# Reading the interface between a minibinder and an AsnC/Lrp-type domain

Our target is a protein from candidate division MSBL1 that contains a ligand-binding domain of the kind found in AsnC/Lrp transcription regulators. The sequence we use may represent that domain alone.

Target sequence: MLVNTKTDVTENVYNNVKKLKEVQRVAMLTGPYDIMAIVKTDDIKKITNALMNDIRKMNGVERTTTCVVIS

The binder is a minibinder of 90 residues, and we follow it through a ranked series of mutants.

Starting binder sequence: SNNNPLTLIVQIIPEEQDEELEEFHREAKKALRKRFPGATIFSLEGDLYVIATARDEKEGKEIGREVREIVEELAEPGRPLNTEVYINLP

Here is the predicted structure of the unmutated complex.
């Protein structure tokens, strides 16, 4: 998952995403995206939809891009 | 203004976490930045990530394959690694 945030709140969003138990890894980025999160799940479609909605609702999150495995 | 490009993430996963991992990351980032100068390339917790764009899923798979070839050439023999390729949902 890639996340864009309002200016000056990226670290706050990062900390809130890092707390989610499904999130395996999270990084603050430079470039066109502000945060990358890798999630762990055996049922990607079911858990990922609920998790993505939780992230979208966080204060300061402006856009999310969900990415799925194709390899 | 045609089709929106896809967002591509390639995750490079070395199977061994040893003292040579940091040198592998350094050399891999150098090679990948040269090949994909517009990509975001960073390390996180032993893995290496490339964030780029692709015109479609076919090109995304081709980029993923090229990333794998580049990093496998830099890896020492007997040092296995995997790659995962992600693209954004429509």

The site is built from the target's strands and neighboring loops. It offers a largely hydrophobic face, including Leu2, Leu29, Tyr33, Met36 and Ile38, with the charged Arg25 alongside. The binder's first three strands cover this face, while its fourth pairs with the target segment from Thr65 to Ser71.

Every structure and outcome here is computed, and none rests on a measured affinity. We make each mutant from the best design so far, called the baseline, and compare it with that baseline.

## The fourth strand

We begin with I87L+N88S, whose predicted interaction gains strength over the starting design. Binder Leu87 does what isoleucine did, forming a backbone hydrogen bond with target Val68 and resting against Ile70. Next door, binder Asn88 lay against target Thr65, whereas the smaller serine only grazes Thr65, Thr66 and Cys67. Elsewhere, binder Thr7 reaches target Leu2, and binder Lys61 leaves target Ile70. Serine may relieve crowding, but we cannot divide the credit between the mutations. Both go into the baseline.

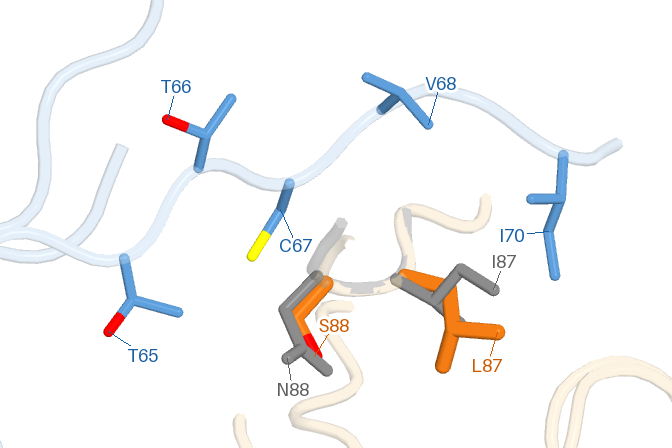
I87L+N88S near target Thr65, Thr66, Cys67, Val68 and Ile70, with old side chains in gray, new ones in orange and target residues in blue. In every panel, a dashed line is a polar contact in that particular model; a bond that most other predictions lack is treated as absent in the text.

With S88L, the binder is predicted to hold the target far less firmly. The mutant cannot be placed reliably on the target, so we have no new contacts to read. A reasonable inference is that the space beside target Thr65 to Cys67 admits serine but is too tight for leucine. We keep Ser88.

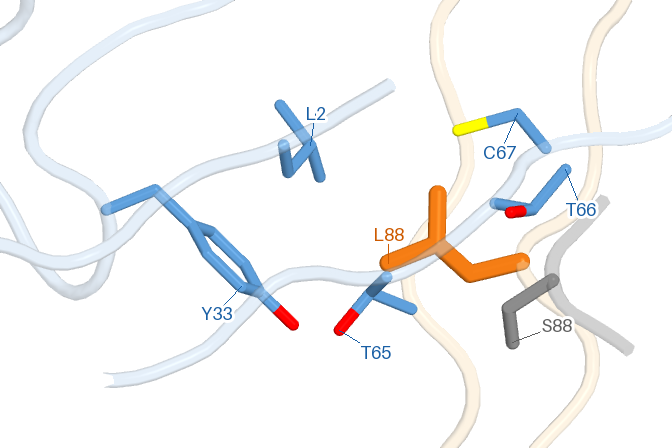
S88L with target Leu2, Tyr33, Thr65, Thr66 and Cys67.

Predicted affinity after V85H stands about level with the baseline. Histidine gives up valine's contacts with target Ser71, but retains the packing and backbone hydrogen bond with Ile70. Strands pair through main-chain atoms, which may explain why such a different side chain is tolerated. Valine stays.

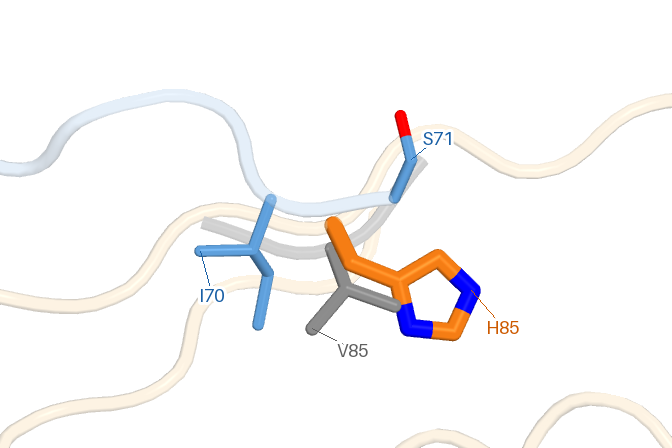
V85H beside target Ile70 and Ser71.

The modelled interaction of the L87F mutant keeps roughly the strength of the baseline. Like leucine, phenylalanine leans on target Ile70 while its backbone bonds to Val68, and binder Ile9 picks up target Met36. The ring seems to fit without offering an advantage, so we retain leucine.

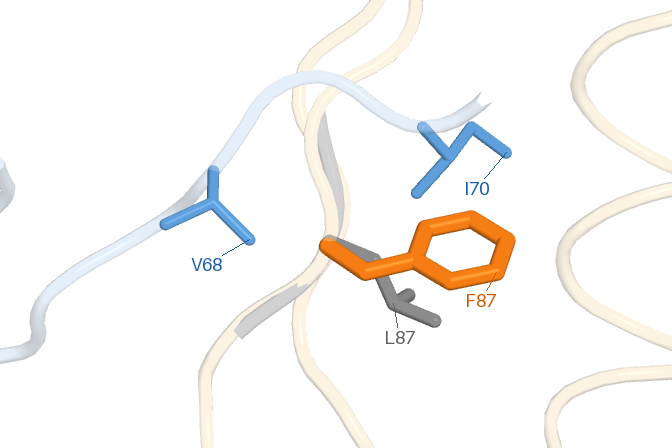
L87F beside target Val68 and Ile70.

## The sheet face and its margins

With Y49F, the binder is expected to hold the target about as firmly as before. Removing the hydroxyl removes a hydrogen bond to target Arg25, but the ring still covers Met36 and Ile38. Binder Thr7, Lys61 and Glu84 also gain contacts with target Cys67, Ile70 and Val69, respectively. Either the hydroxyl contributes little or those contacts compensate. The baseline keeps tyrosine.

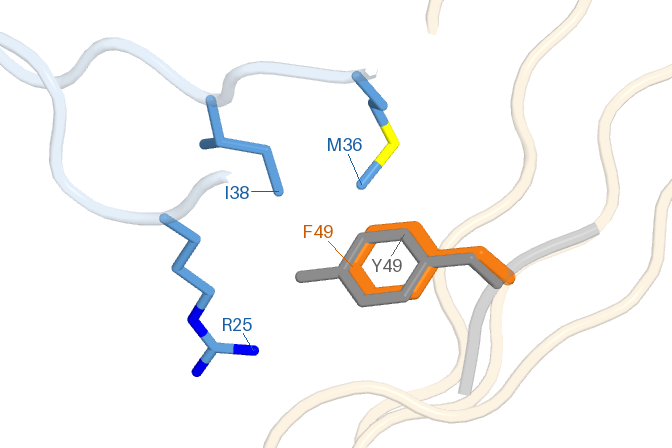
Y49F with target Arg25, Met36 and Ile38.

Computed affinity after I9M+S88I falls far below the baseline. Binder Ile9 had been nestled against target Leu2 and Cys67, but the mutant yields no trustworthy arrangement to compare. Bulk at binder position 88 is a suspect, given S88L, although methionine could contribute too. Neither mutation is kept.

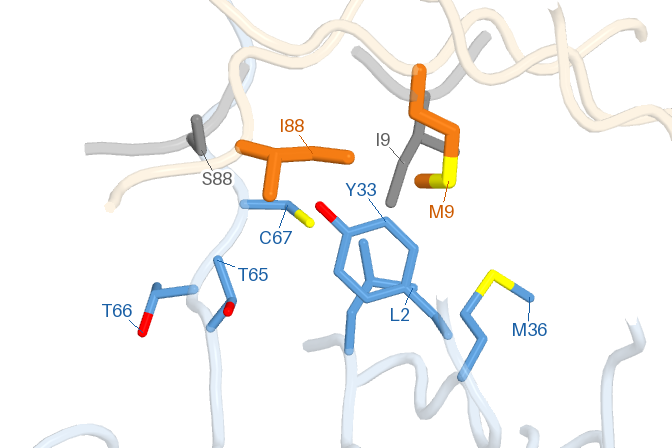
I9M+S88I among target Leu2, Tyr33, Met36 and Thr65 to Cys67.

The predicted interaction of T40R+S88I loses a great deal of strength against the baseline. Binder Thr40 had only skimmed the target loop from Thr30 to Pro32, and again the mutant's placement is too uncertain to interpret. We cannot isolate arginine's effect, but every mutant with leucine or isoleucine at binder position 88 has fared badly, which supports the idea of limited room. We drop this pair.

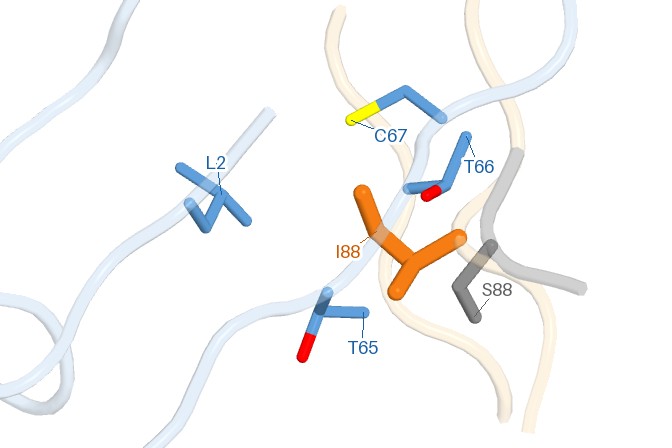
S88I with target Leu2, Thr65, Thr66 and Cys67.

With D47Q, the modelled binder holds on about as firmly as the baseline. Aspartate's salt bridge to target Arg25 becomes a simple contact from neutral glutamine, and binder Leu44 loses its backbone hydrogen bond to that arginine. This salt bridge appears dispensable, perhaps because binder Glu45 offers another negative charge nearby. Aspartate remains.

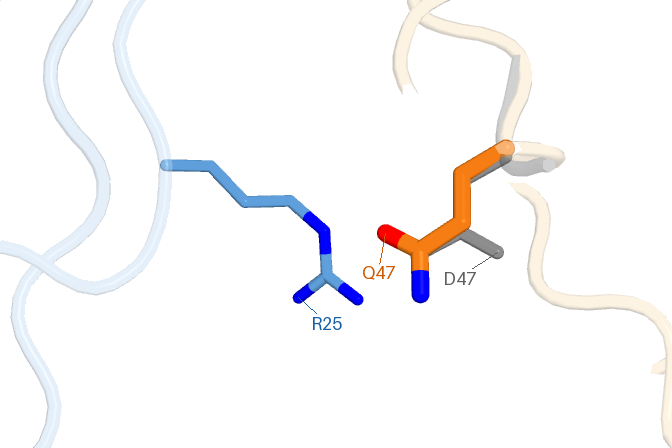
D47Q next to target Arg25.

Affinity after E57M is predicted to be about level with the baseline. On the binder's second helix, glutamate scarcely reached target Ile70, while methionine settles against it. Binder Ile9 also meets target Met36. A nonpolar partner suits isoleucine chemically, yet the added contacts bring no clear benefit, and we leave Glu57 in place.

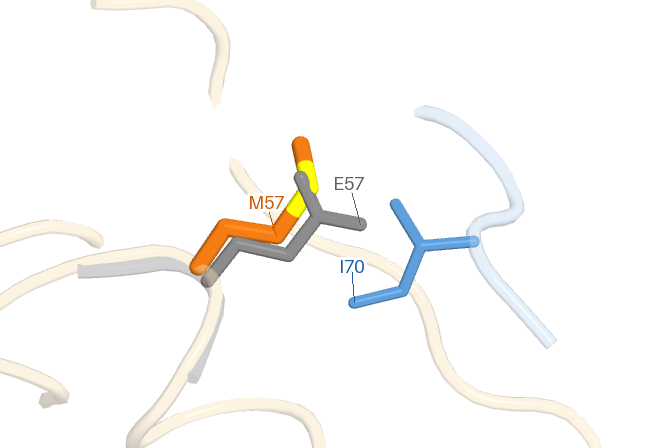
E57M next to target Ile70.

## The first strand and target Tyr33

The T7A mutant makes a stronger predicted interaction than the baseline. Threonine, on the binder's first strand, touched target Leu2 and Tyr33 and hydrogen-bonded to the latter. Alanine keeps only the packing against Tyr33. Now look at the neighbors: binder Ile9 gains target Met36, and binder Ile51 gains Leu29 and Met36, although binder Leu44 loses its contact with target Ala27 and its backbone bond to Arg25. The smaller residue may let the hydrophobic faces settle together. Ala7 joins the baseline.

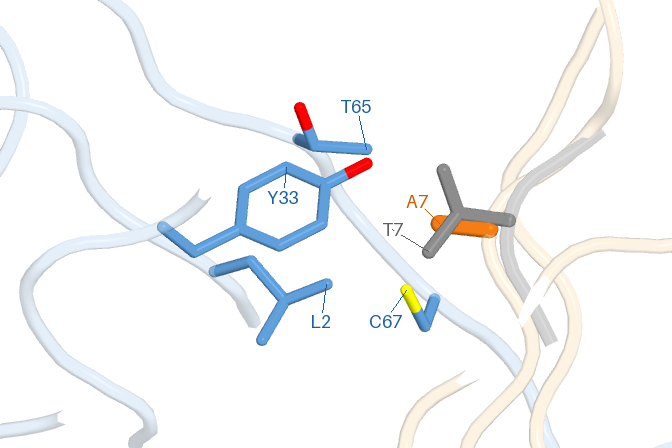
T7A among target Leu2, Tyr33, Thr65 and Cys67.

With A7F, the binder's predicted hold is far weaker. Phenylalanine reaches target Leu2 as well as Tyr33, but binder Ile51 loses Tyr33, and binder Glu57 and Lys61, both touching target Ile70 in this baseline, come away from it. The ring plausibly acts as a wedge, making its own contacts at the expense of others. We keep alanine.

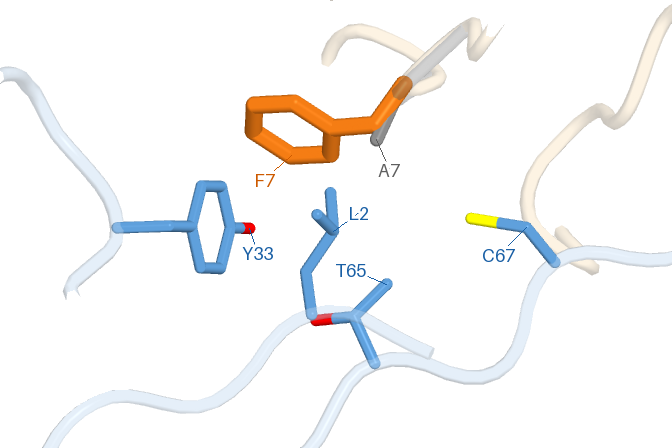
A7F among target Leu2, Tyr33, Thr65 and Cys67.

## The paired strands and flanking loops

Modelled affinity after L87Y stands far below the baseline. Tyrosine preserves leucine's backbone bond to target Val68 and its contact with Ile70. However, Ile70 loses its backbone bond with binder Val85 and its contacts with binder Glu57 and Lys61. Since phenylalanine was tolerated, the extra hydroxyl may be hard to accommodate, though that comparison comes from the baseline before T7A. Leucine stays.

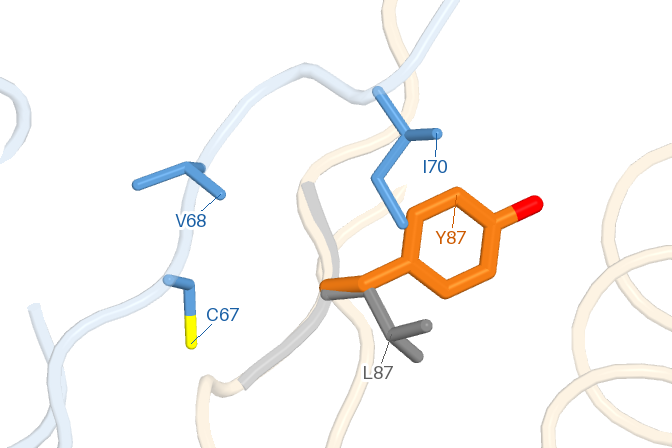
L87Y beside target Cys67, Val68 and Ile70.

The computed interaction of T40Y loses strength against the baseline. Thr40, on the binder's second strand, by now hydrogen-bonds to the backbone of target Thr30. Tyrosine keeps that bond, adds another to Thr30 and lies along Leu29 to Gly31. Binder Leu44 regains target Ala27, but binder Ile51 loses target Leu29 and Met36. Gains at the loop may thus come at the cost of more valuable central packing. We retain threonine.

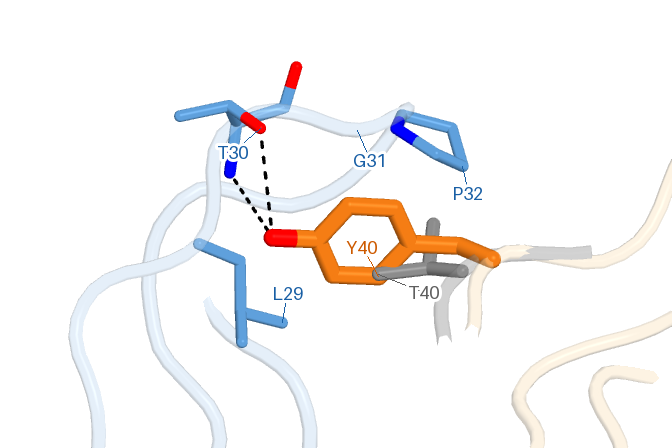
T40Y along target Leu29, Thr30, Gly31 and Pro32.

With K61I+Y86V, the binder is predicted to hold the target less firmly. On the binder's helix, isoleucine touches target Ile70 as lysine did. On its fourth strand, valine keeps target Cys67, Val68 and Val69 but falls short of Ile38, which tyrosine reached. Binder Ile51 also loses target Met36, while binder Leu44 and Tyr49 recover hydrogen bonds to target Arg25 and Leu44 regains Ala27. Lost reach at position 86 is a plausible cause, though the pair cannot establish it. Neither mutation is carried forward.

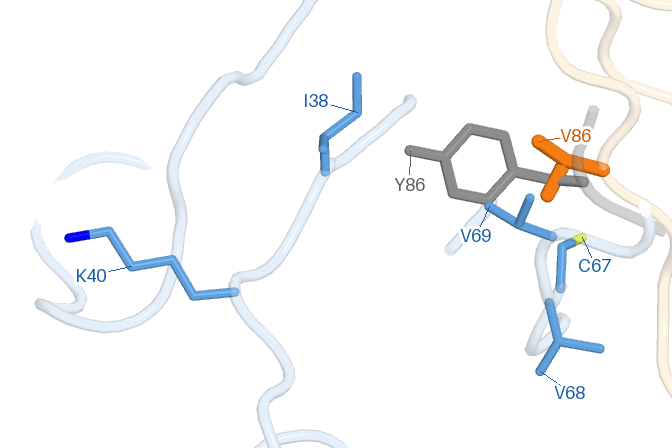
Y86V with target Ile38, Lys40, Cys67, Val68 and Val69.

Expected affinity after A7N stands below the baseline. Asparagine adds a contact with target Leu2 and a hydrogen bond to Tyr33, much as threonine had. Yet, as with phenylalanine, binder Ile51 parts from Tyr33, and binder Glu57 and Lys61 from target Ile70. Across all four residues tried here, small size seems to matter more than hydrogen bonding. Alanine remains.

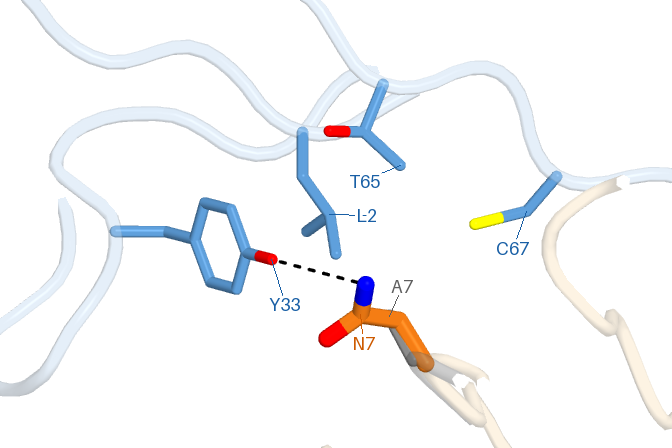
A7N among target Leu2, Tyr33, Thr65 and Cys67.

The K61H mutant's predicted interaction keeps about the strength of the baseline. Histidine takes over lysine's contact between the binder's second helix and target Ile70, with no other contacts changing. Either side chain apparently serves, and we stay with lysine.

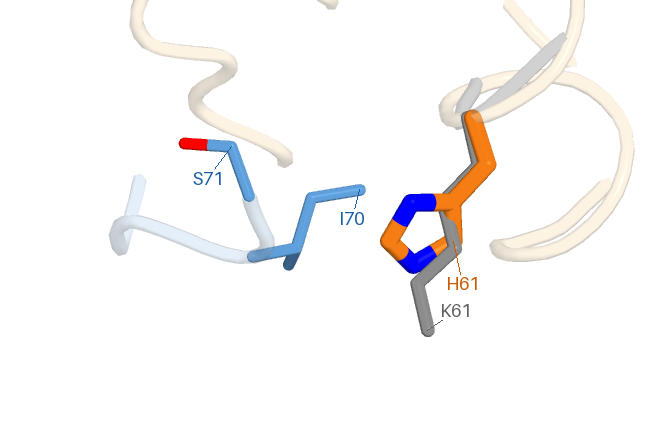
K61H beside target Ile70 and Ser71.

With Y86R, the binder is predicted to hold the target more firmly. Arginine meets the same target residues as tyrosine: Ile38, Cys67, Val68 and Val69. Its long side chain evidently supplies the reach that valine lacked. Binder Tyr49 regains its hydrogen bond to target Arg25, and binder Val85 loses its packing against target Ser71. These small shifts do not clearly explain the gain. Arg86 enters the baseline.

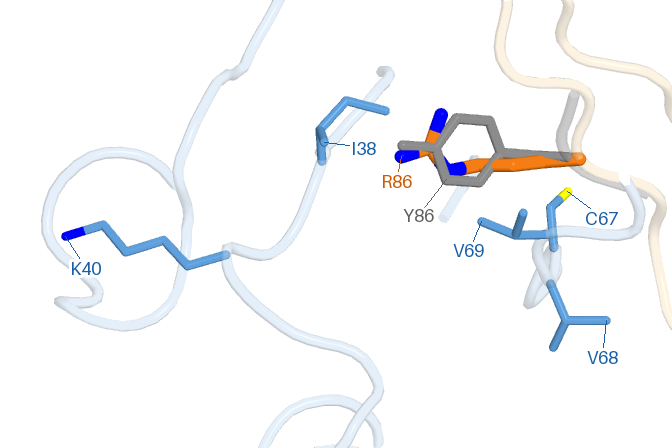
Y86R with target Ile38, Lys40, Cys67, Val68 and Val69.

## The whole interface

The best design of the series carries T7A+Y86R+I87L+N88S. Its predicted binding ranks far above that of the starting design, and its interface is modelled with confidence.

Final binder sequence: SNNNPLALIVQIIPEEQDEELEEFHREAKKALRKRFPGATIFSLEGDLYVIATARDEKEGKEIGREVREIVEELAEPGRPLNTEVRLSLP

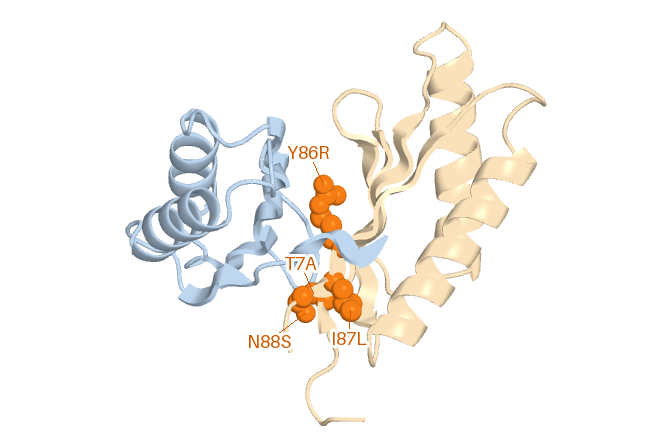
The final complex, with the target in pale blue, the binder in pale orange and side chains that differ from the start as orange spheres.

So what does this target want? The predictions favor a binder that pairs with its exposed strand, here through backbone bonds from binder Val85, Leu87 and Leu89 to target Ile70, Val68 and Thr66. They favor a long side chain at binder position 86 that reaches target Ile38, arginine being the best tried, along with a nonpolar residue at 87 and a small one, serine, at 88.

Across the sheet, the favored design covers target Leu2, Leu29, Tyr33, Met36 and Ile38 with the hydrophobic side chains of binder Ile9, Phe42, Tyr49 and Ile51, while keeping alanine at position 7 and threonine at 40. Binder Glu45 and Asp47 complement target Arg25, although position 47 tolerates a neutral replacement, and positions 57, 61 and 85 also allow some variation.

The predictions argue against bulk at binder positions 7 and 88, against tyrosine at 40 or 87 and, less certainly, against shortening 86. Above all, they favor preserving the strand pairing and shared hydrophobic packing over giving any one side chain more contacts.